User: The target is the Tol-pal system-associated acyl-CoA thioesterase from Colwellia.

Target sequence: MPNIKYDYPVRIYYEDTDAGGIVYHTNYLKFCERARTEWLRELNANQSFFLEQNIGLVVRRVEMDNTASAKLDDLLIVTSWISEFKRASLVFTQQISDENNKLICSVVVRIACVNLQLSKPCAIPEKILGALKRVS

Starting minibinder: SKKKKAKKKAKKLSKIFKEEYEEDEDLDEDEKEYVKEFFDDMEEQLNGATDKTKVYVFYNESEKGHLIIIIEEGNKTIIYTLEKKFR

A model of the two together, with the target as the first chain:
């Protein structure tokens, strides 16, 4: 069964690069975070909504595999999908490619749903559970 | 060596945080499974570390207690982020 995928474009600016014009690897994680945030926003599950209900979606594990470099003025595409969905956590798999479909970076991110008042895992709220299931 | 010291510290802190999470009697079966899988995975990665593996440990002893463990080898990086339960 094919995963539903979300594409997020990122243009590389000078601020993203080292002195040689090569993207800092930690910036790939920022691009991935933006992609997840915008996808969740489209699903009516942005972080502001969760914070008002004392619930956090907190990154607990990131696995990053850097296979090629990106450089100044590249247009990158972050492709995201939910590769695992459980009651208290979900896993995003994200791939960053250039315009020629060259793979730059692969990222797997495990996010736990956390009750912020009690500082412990909790179930994903019912309000967004249906939307997450439809894209999983 | 510095690599062995960081690996040992990471394993010690992992066990401390695992015990804190497992003491929570209010966790349901799915939440318990999450905790088990998370710590089993981290222990596996730490146990698999070799001379070519770089391990970094960042532990903030603030009221909330943040722990970050970074494991690097070749082109691959794994980052774990944990918070100690508030008591």
């Amino acid at each position: 069964m094919p995963n539903i995928k979300y594409d997020y474009p990122v243009r590389i600016y000078y601020e993203d690069t080292d002195a040689g014009g090569i993207v800092y690897h930690t910036n790939y994680l920022k691009f991935c975070e933006r992609a997840r945030t915008e996808w969740l926003r489209e699903l009516n599950a942005n972080q502001s909504f969760f914070l008002e209900q004392n619930i956090g979606l907190v990154v607990r594990r990131v696995e990053m595999d850097n296979t090629a470099s990106a450089k100044l003025d590249d247009l990158l595409i972050v492709t995201s999908w939910i590769s695992e969905f459980k009651r208290a956590s979900l896993v995003f798999t994200q791939q960053i490619s250039d315009e020629n479909n060259k793979l730059i970076c692969s990222v797997v991110v495990r996010i736990a749903c956390v009750n912020l008042q009690l500082s412990k895992p909790c179930a994903i709220p019912e309000k967004i559970l249906g939307a997450l299931k439809r894209v999983s | 060596s510095k690599k062995k010291k960081a690996k040992k510290k990471a394993k010690k802190l992992s066990k401390i945080f695992k015990e804190e999470y497992e003491e929570d009697e209010d966790l349901d079966e799915d939440e318990k499974e999450y905790v088990k899988e998370f710590f089993d995975d981290m222990e596996e990665q730490l146990n698999g570390a070799t001379d070519k593996t770089k391990v970094y440990v960042f532990y903030n002893e603030s009221e909330k207690g943040h722990l970050i463990i970074i494991i690097e080898e070749g082109n691959k990086t794994i980052i774990y982020t944990l918070e100690k339960k508030f008591r």

Reply: All structures and changes in binding described here come from computation, not experiment.

User: What does Y21→H + N75→R do to the binder?

Reply: Predicted affinity holds steady, so the starting design stays. R75 keeps the backbone hydrogen bond to target N66 and adds a salt bridge to target D65, but binder K76 loses its bridge to target E63, possibly cancelling the benefit. H21 gives up only a faint contact with target R60.

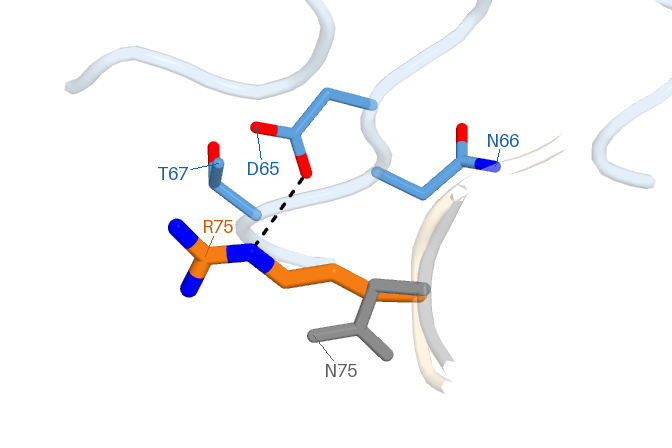
N75→R beside target D65, N66 and T67, with the old side chain gray, the new one orange and target residues blue. Throughout, dashed lines are the polar contacts of just the one model drawn; the description keeps to bonds found in a majority of the models.

User: And L27→M + E31→G + Q45→D + T81→D?

Reply: The modelled interface improves, making this the best design so far. In the second helix, D45 turns a glancing contact with target R61 into a salt bridge, while binder D41 switches from R61 to target R110. M27 still rests on target P121, G31 nearly lets go of it, and D81 keeps the backbone bond to target R60. Extra acid plausibly suits this arginine-rich surface, though no substitution is isolated.

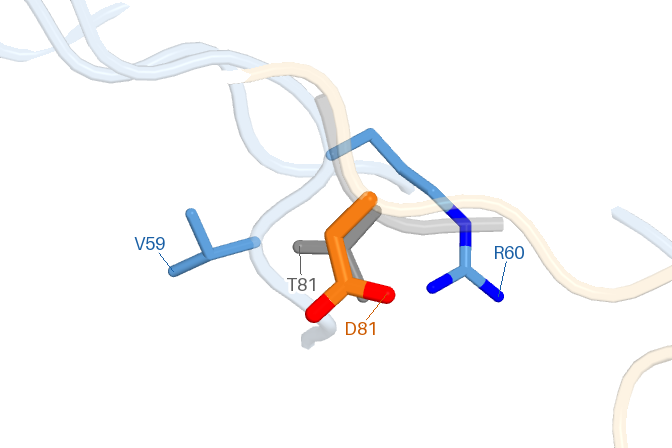
T81→D next to target V59 and R60.

User: Building on that, what about D26→F + N75→V + D81→E + F86→L?

Reply: Predicted affinity falls sharply, and the set is dropped. The binder has no reliable placement, so new contacts cannot be read. Phenylalanine cannot replace D26's salt bridge to target K120, and valine lacks the polar side chain N75 offers target N66, but the cause is unresolved.

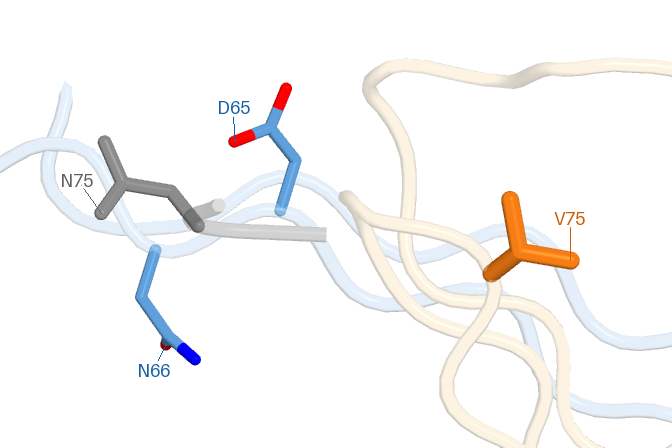
N75→V near target D65 and N66, with the variant laid onto the earlier design's pose.

User: How does N75→D + K76→P + I78→A + Y80→D fare?

Reply: It is a far poorer predicted binder, sits in a different pose and is discarded. This stretch normally pairs with a target strand, with binder K76, I78 and Y80 covering target E63 and R61. Those contacts vanish, and D75 only grazes target N66. Proline lacks a backbone NH and the other side chains shrink, which probably undermines the pairing.

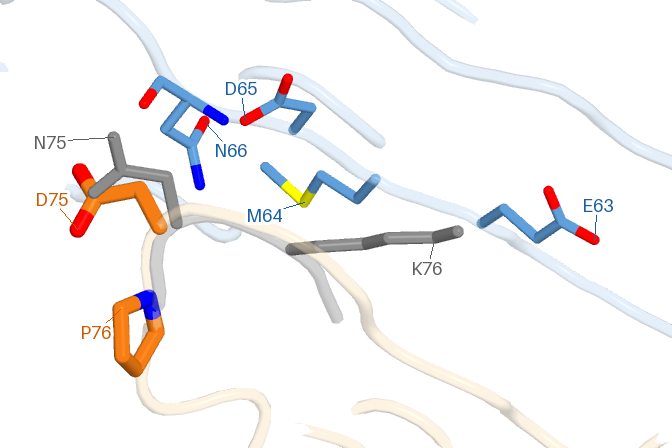
N75→D + K76→P alongside target residues E63 to N66.

User: What about Y34→F + Y80→F?

Reply: Predicted binding is essentially unchanged, and both tyrosines stay. F34 retains target S89, A112 and P121 and also reaches R60 and R110. F80 still lies against target R61, without the hydrogen bond. The rings appear to matter more than their hydroxyls.

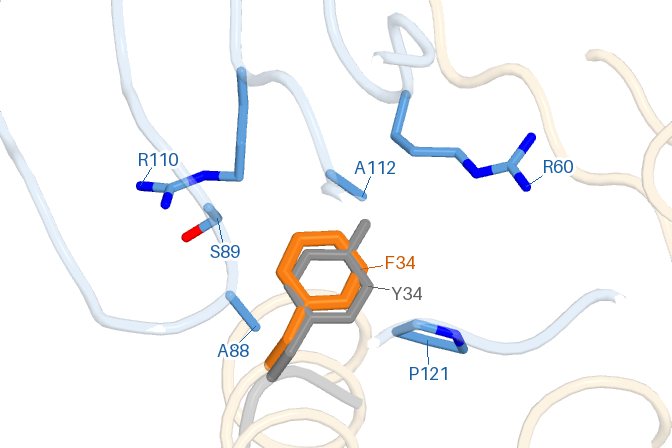
Y34→F among target R60, S89, R110, A112 and P121.

User: And D24→T + K76→R + D81→G + K85→F?

Reply: There is no predicted gain or loss, so nothing carries forward. T24 touches target K120 without the salt bridge, and F85 loses a faint contact with target S119. R76 still pairs with target E63 but nears the like-charged R61. G81 preserves the backbone bond to target R60, suggesting that this side chain is dispensable.

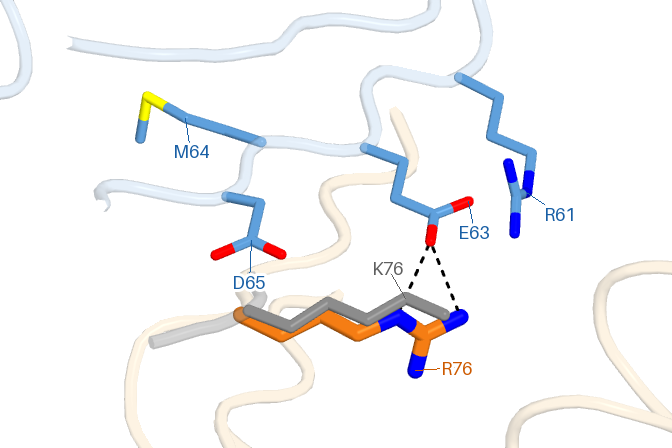
K76→R near target R61, E63 and D65.

User: What comes of K15→N + D45→A + D51→E + F86→I?

Reply: The modelled interface is about as good as before, and the set is not kept. Binder positions 15 and 51 stay out of contact. A45 loses the bridge to target R61, but binder D41 leaves target R110 to take it over. Unlike the phenylalanine, I86 engages target L116 and S119, with no net benefit.

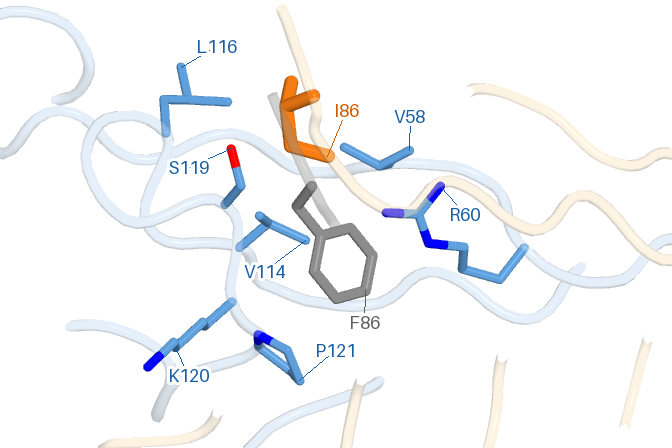
F86→I near target L116, S119, K120 and P121.

User: Does M27→L + D81→E + F86→S + R87→N change anything?

Reply: Predicted affinity stays level, leaving the best design so far in place. L27 covers target P121 as methionine does and also touches K120, while the binder's S86 and N87 make little or no contact. E81 keeps the backbone bond to target R60, so it is unlikely to explain the third round by itself.

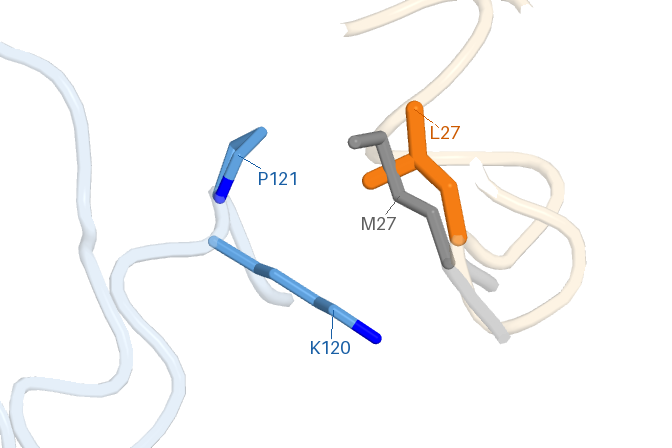
M27→L against target K120 and P121.

User: What about D28→G + D30→E?

Reply: This round is neutral for predicted binding and is set aside. G28 sheds only light contacts around target P121. At the start of the second helix, E30 keeps aspartate's charge and its contacts with target R87 and A123.

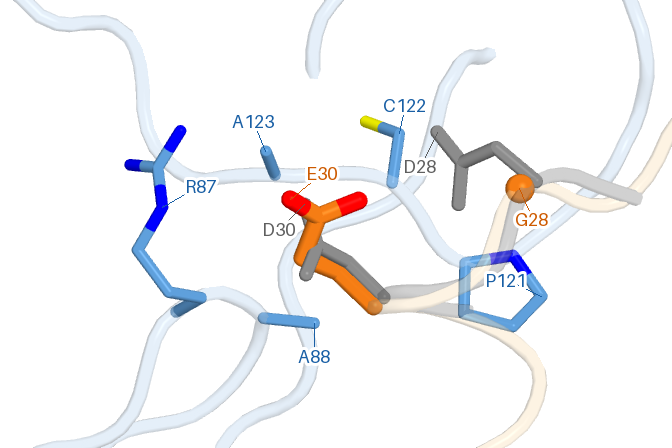
D28→G + D30→E near target R87, P121 and A123.

User: And D28→Y + D30→Y + D45→L + T77→Y?

Reply: The set is predicted to destabilize the complex and is dropped. Y28 finds no partner, though Y30 adds target A88 and C122 and Y77 leans on target M64. Meanwhile, L45 cannot bridge to target R61, and binder Y34 loses target P121. Removing acids that face a basic surface may cost more than the added bulk returns.

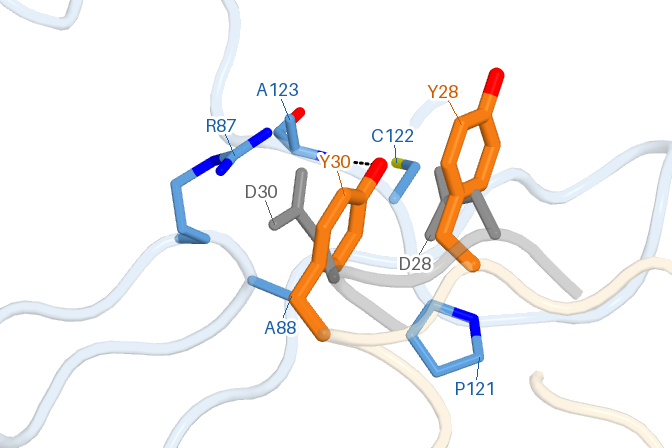
D28→Y + D30→Y by target R87, A88, C122 and A123.

User: What happens with Y34→R + D45→R?

Reply: Predicted affinity falls, so neither is kept. R34 touches target P121 but loses the ring's contacts with S89 and A112, and R45 no longer engages target R61. Binder D24 and M27 also lose target K120 and P121. Positive charges probably fit poorly among the target's own arginines and lysines.

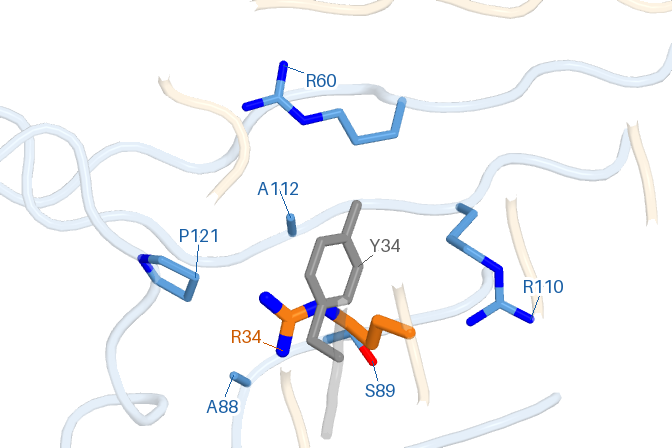
Y34→R facing target S89, R110, A112 and P121.

User: How about D28→A + D30→M + I79→V + F86→W?

Reply: The modelled interface deteriorates, and these are discarded. A28 loses faint contacts, M30 adds target C122, V79 keeps the backbone bond to target V62, and W86 spreads over target R60 and S119 to P121. The contacts do not explain the loss, although position 30 again gives up its charge beside target R87.

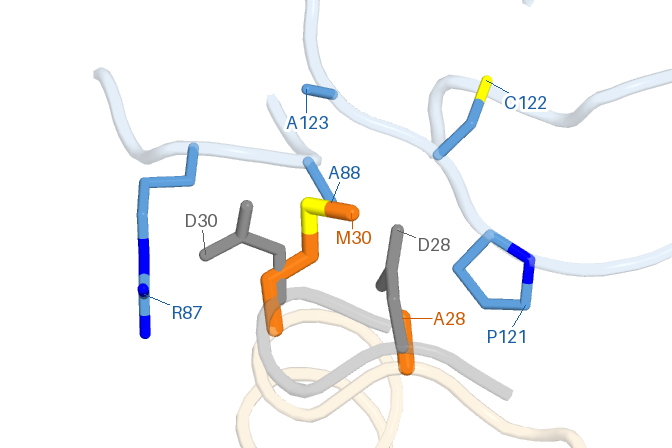
D28→A + D30→M near target R87, C122 and A123.

User: And K76→Q + F86→V?

Reply: It is an equally good predicted binder and is not adopted. Q76 replaces the salt bridge to target E63 with a hydrogen bond, so a neutral polar group seems sufficient. V86, like the phenylalanine, makes no lasting contact.

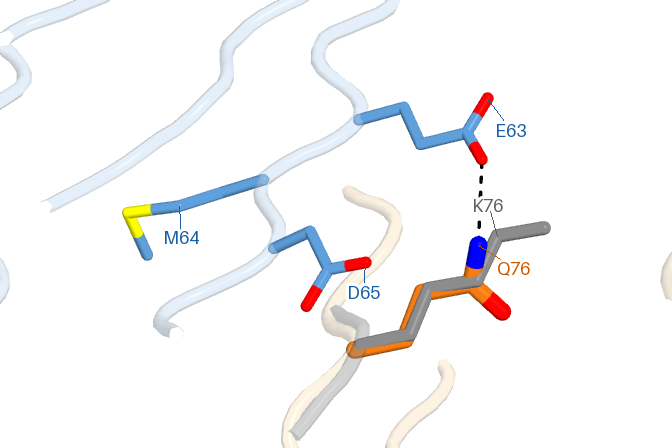
K76→Q beside target E63, M64 and D65.

User: What does D26→E + E37→D + D45→V + Y80→D do?

Reply: It brings a predicted loss and is dropped. E26 and D37 keep their bridges to target K120 and K86, though the shorter D37 packs less. D80 bridges to target R61 as V45 lets go, and binder K76 loses target E63. A new charge pair may not make up for the ring at position 80, but the blame cannot be separated.

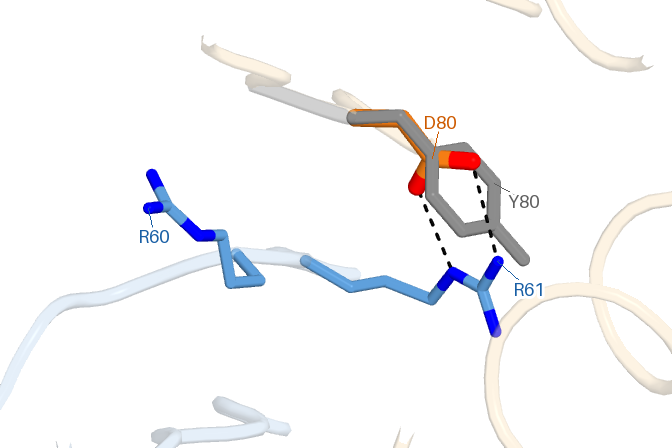
Y80→D near target R60 and R61.

User: What about K85→P + F86→Q?

Reply: Predicted affinity rises, and this becomes the best design so far. In the binder's tail, P85 settles against target K120, while Q86, replacing an unengaged phenylalanine, packs against target L118 and forms a backbone hydrogen bond with it. Binder Y21 and E83 also gain hydrogen bonds to target S119. Proline may stiffen the tail in a useful shape, though neither substitution is tested alone.

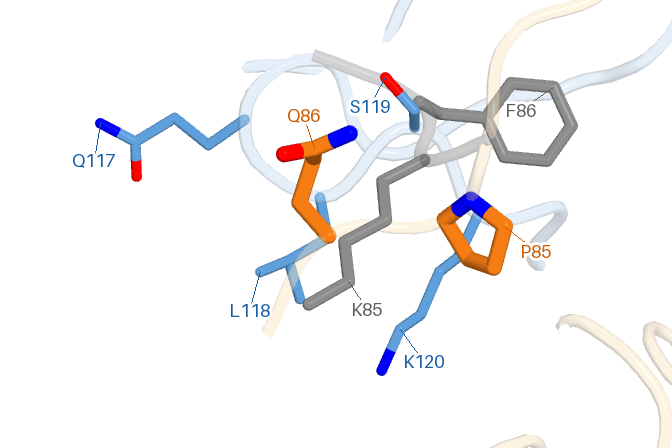
K85→P + F86→Q along target Q117 to K120, with the old binder laid onto the new pose.

User: From there, how does I16→E + Y34→F do?

Reply: Predicted binding hardly moves, so neither is retained. Position 16, in the first helix, stays off the interface. F34 again adds target R60 and R110, while binder Y21 slips off target P121. Tyrosine and phenylalanine look interchangeable at position 34.

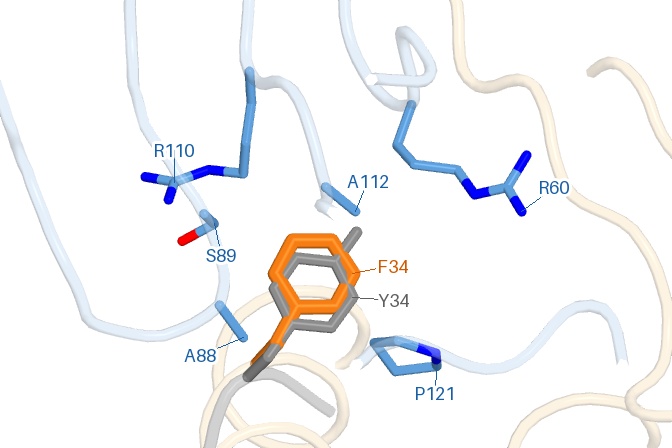
Y34→F amid target R60, S89, R110, A112 and P121.

User: And Y34→W + D45→A + L82→K + Q86→I?

Reply: The predicted loss is large, and the set is discarded. W34 keeps the tyrosine's contacts and adds target R60, where K82 now presses a like charge. A45 loses target R61, I86 keeps target L118, and binder E83 loses its bond to target S119. Since A45 is tolerated in an earlier round, repulsion from K82 or crowding by W34 seems the likelier cause.

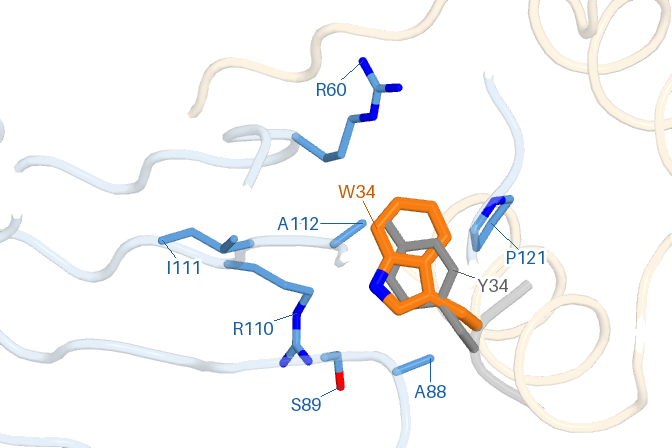
Y34→W among target R60, S89, A112 and P121.

User: What about M27→L + D81→T + L82→A + Q86→L?

Reply: Predicted affinity is about the same, and the best design so far stands. L27 still covers target P121, T81 adds a hydrogen bond to target V59, and A82, like leucine, only brushes target R60. L86 keeps both the packing and the backbone bond with target L118, suggesting that the tail's placement matters more than glutamine itself.

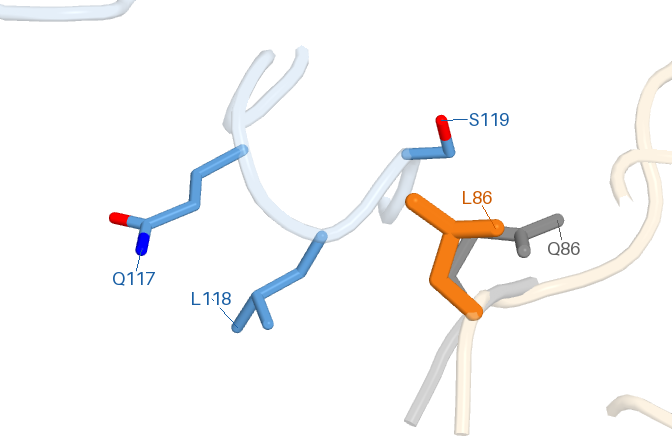
Q86→L beside target Q117, L118 and S119.

User: Which design is best overall?

Reply: The one carrying L27→M + E31→G + Q45→D + T81→D and K85→P + F86→Q. It is a far better predicted binder than the start, with a confidently modelled interface.

Its sequence: SKKKKAKKKAKKLSKIFKEEYEEDEDMDEDGKEYVKEFFDDMEEDLNGATDKTKVYVFYNESEKGHLIIIIEEGNKTIIYDLEKPQR

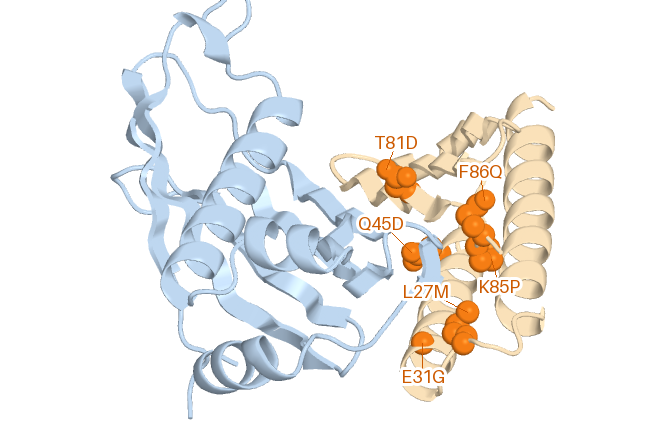
The whole final complex, with the target pale blue, the binder pale orange and side chains that differ from the start as orange spheres.

User: What does this target want from a binder?

Reply: The predictions favor backbone pairing between binder residues 75 to 81 and the target strand from R60 to N66. Along it, they favor a polar or basic residue at 76 facing target E63, with I78 and an aromatic ring at 80 over target R61. Position 81 accepts varied side chains.

They also favor tyrosine or phenylalanine at 34 against target S89, A112 and P121, and methionine or leucine at 27 on P121. Acids at binder 24, 30, 37, 41 and 45 complement target K120, R87, K86, R110 and R61, though some bridges are expendable. A tail with P85, and glutamine or leucine at 86, engages target K120 and L118.

The substitutions to avoid, all inferred from combined changes, are positive charges at 34, 45 or 82, tryptophan at 34, hydrophobic residues at 30, and proline or shortened side chains at 76, 78 and 80. More contacts alone do not ensure better predicted binding.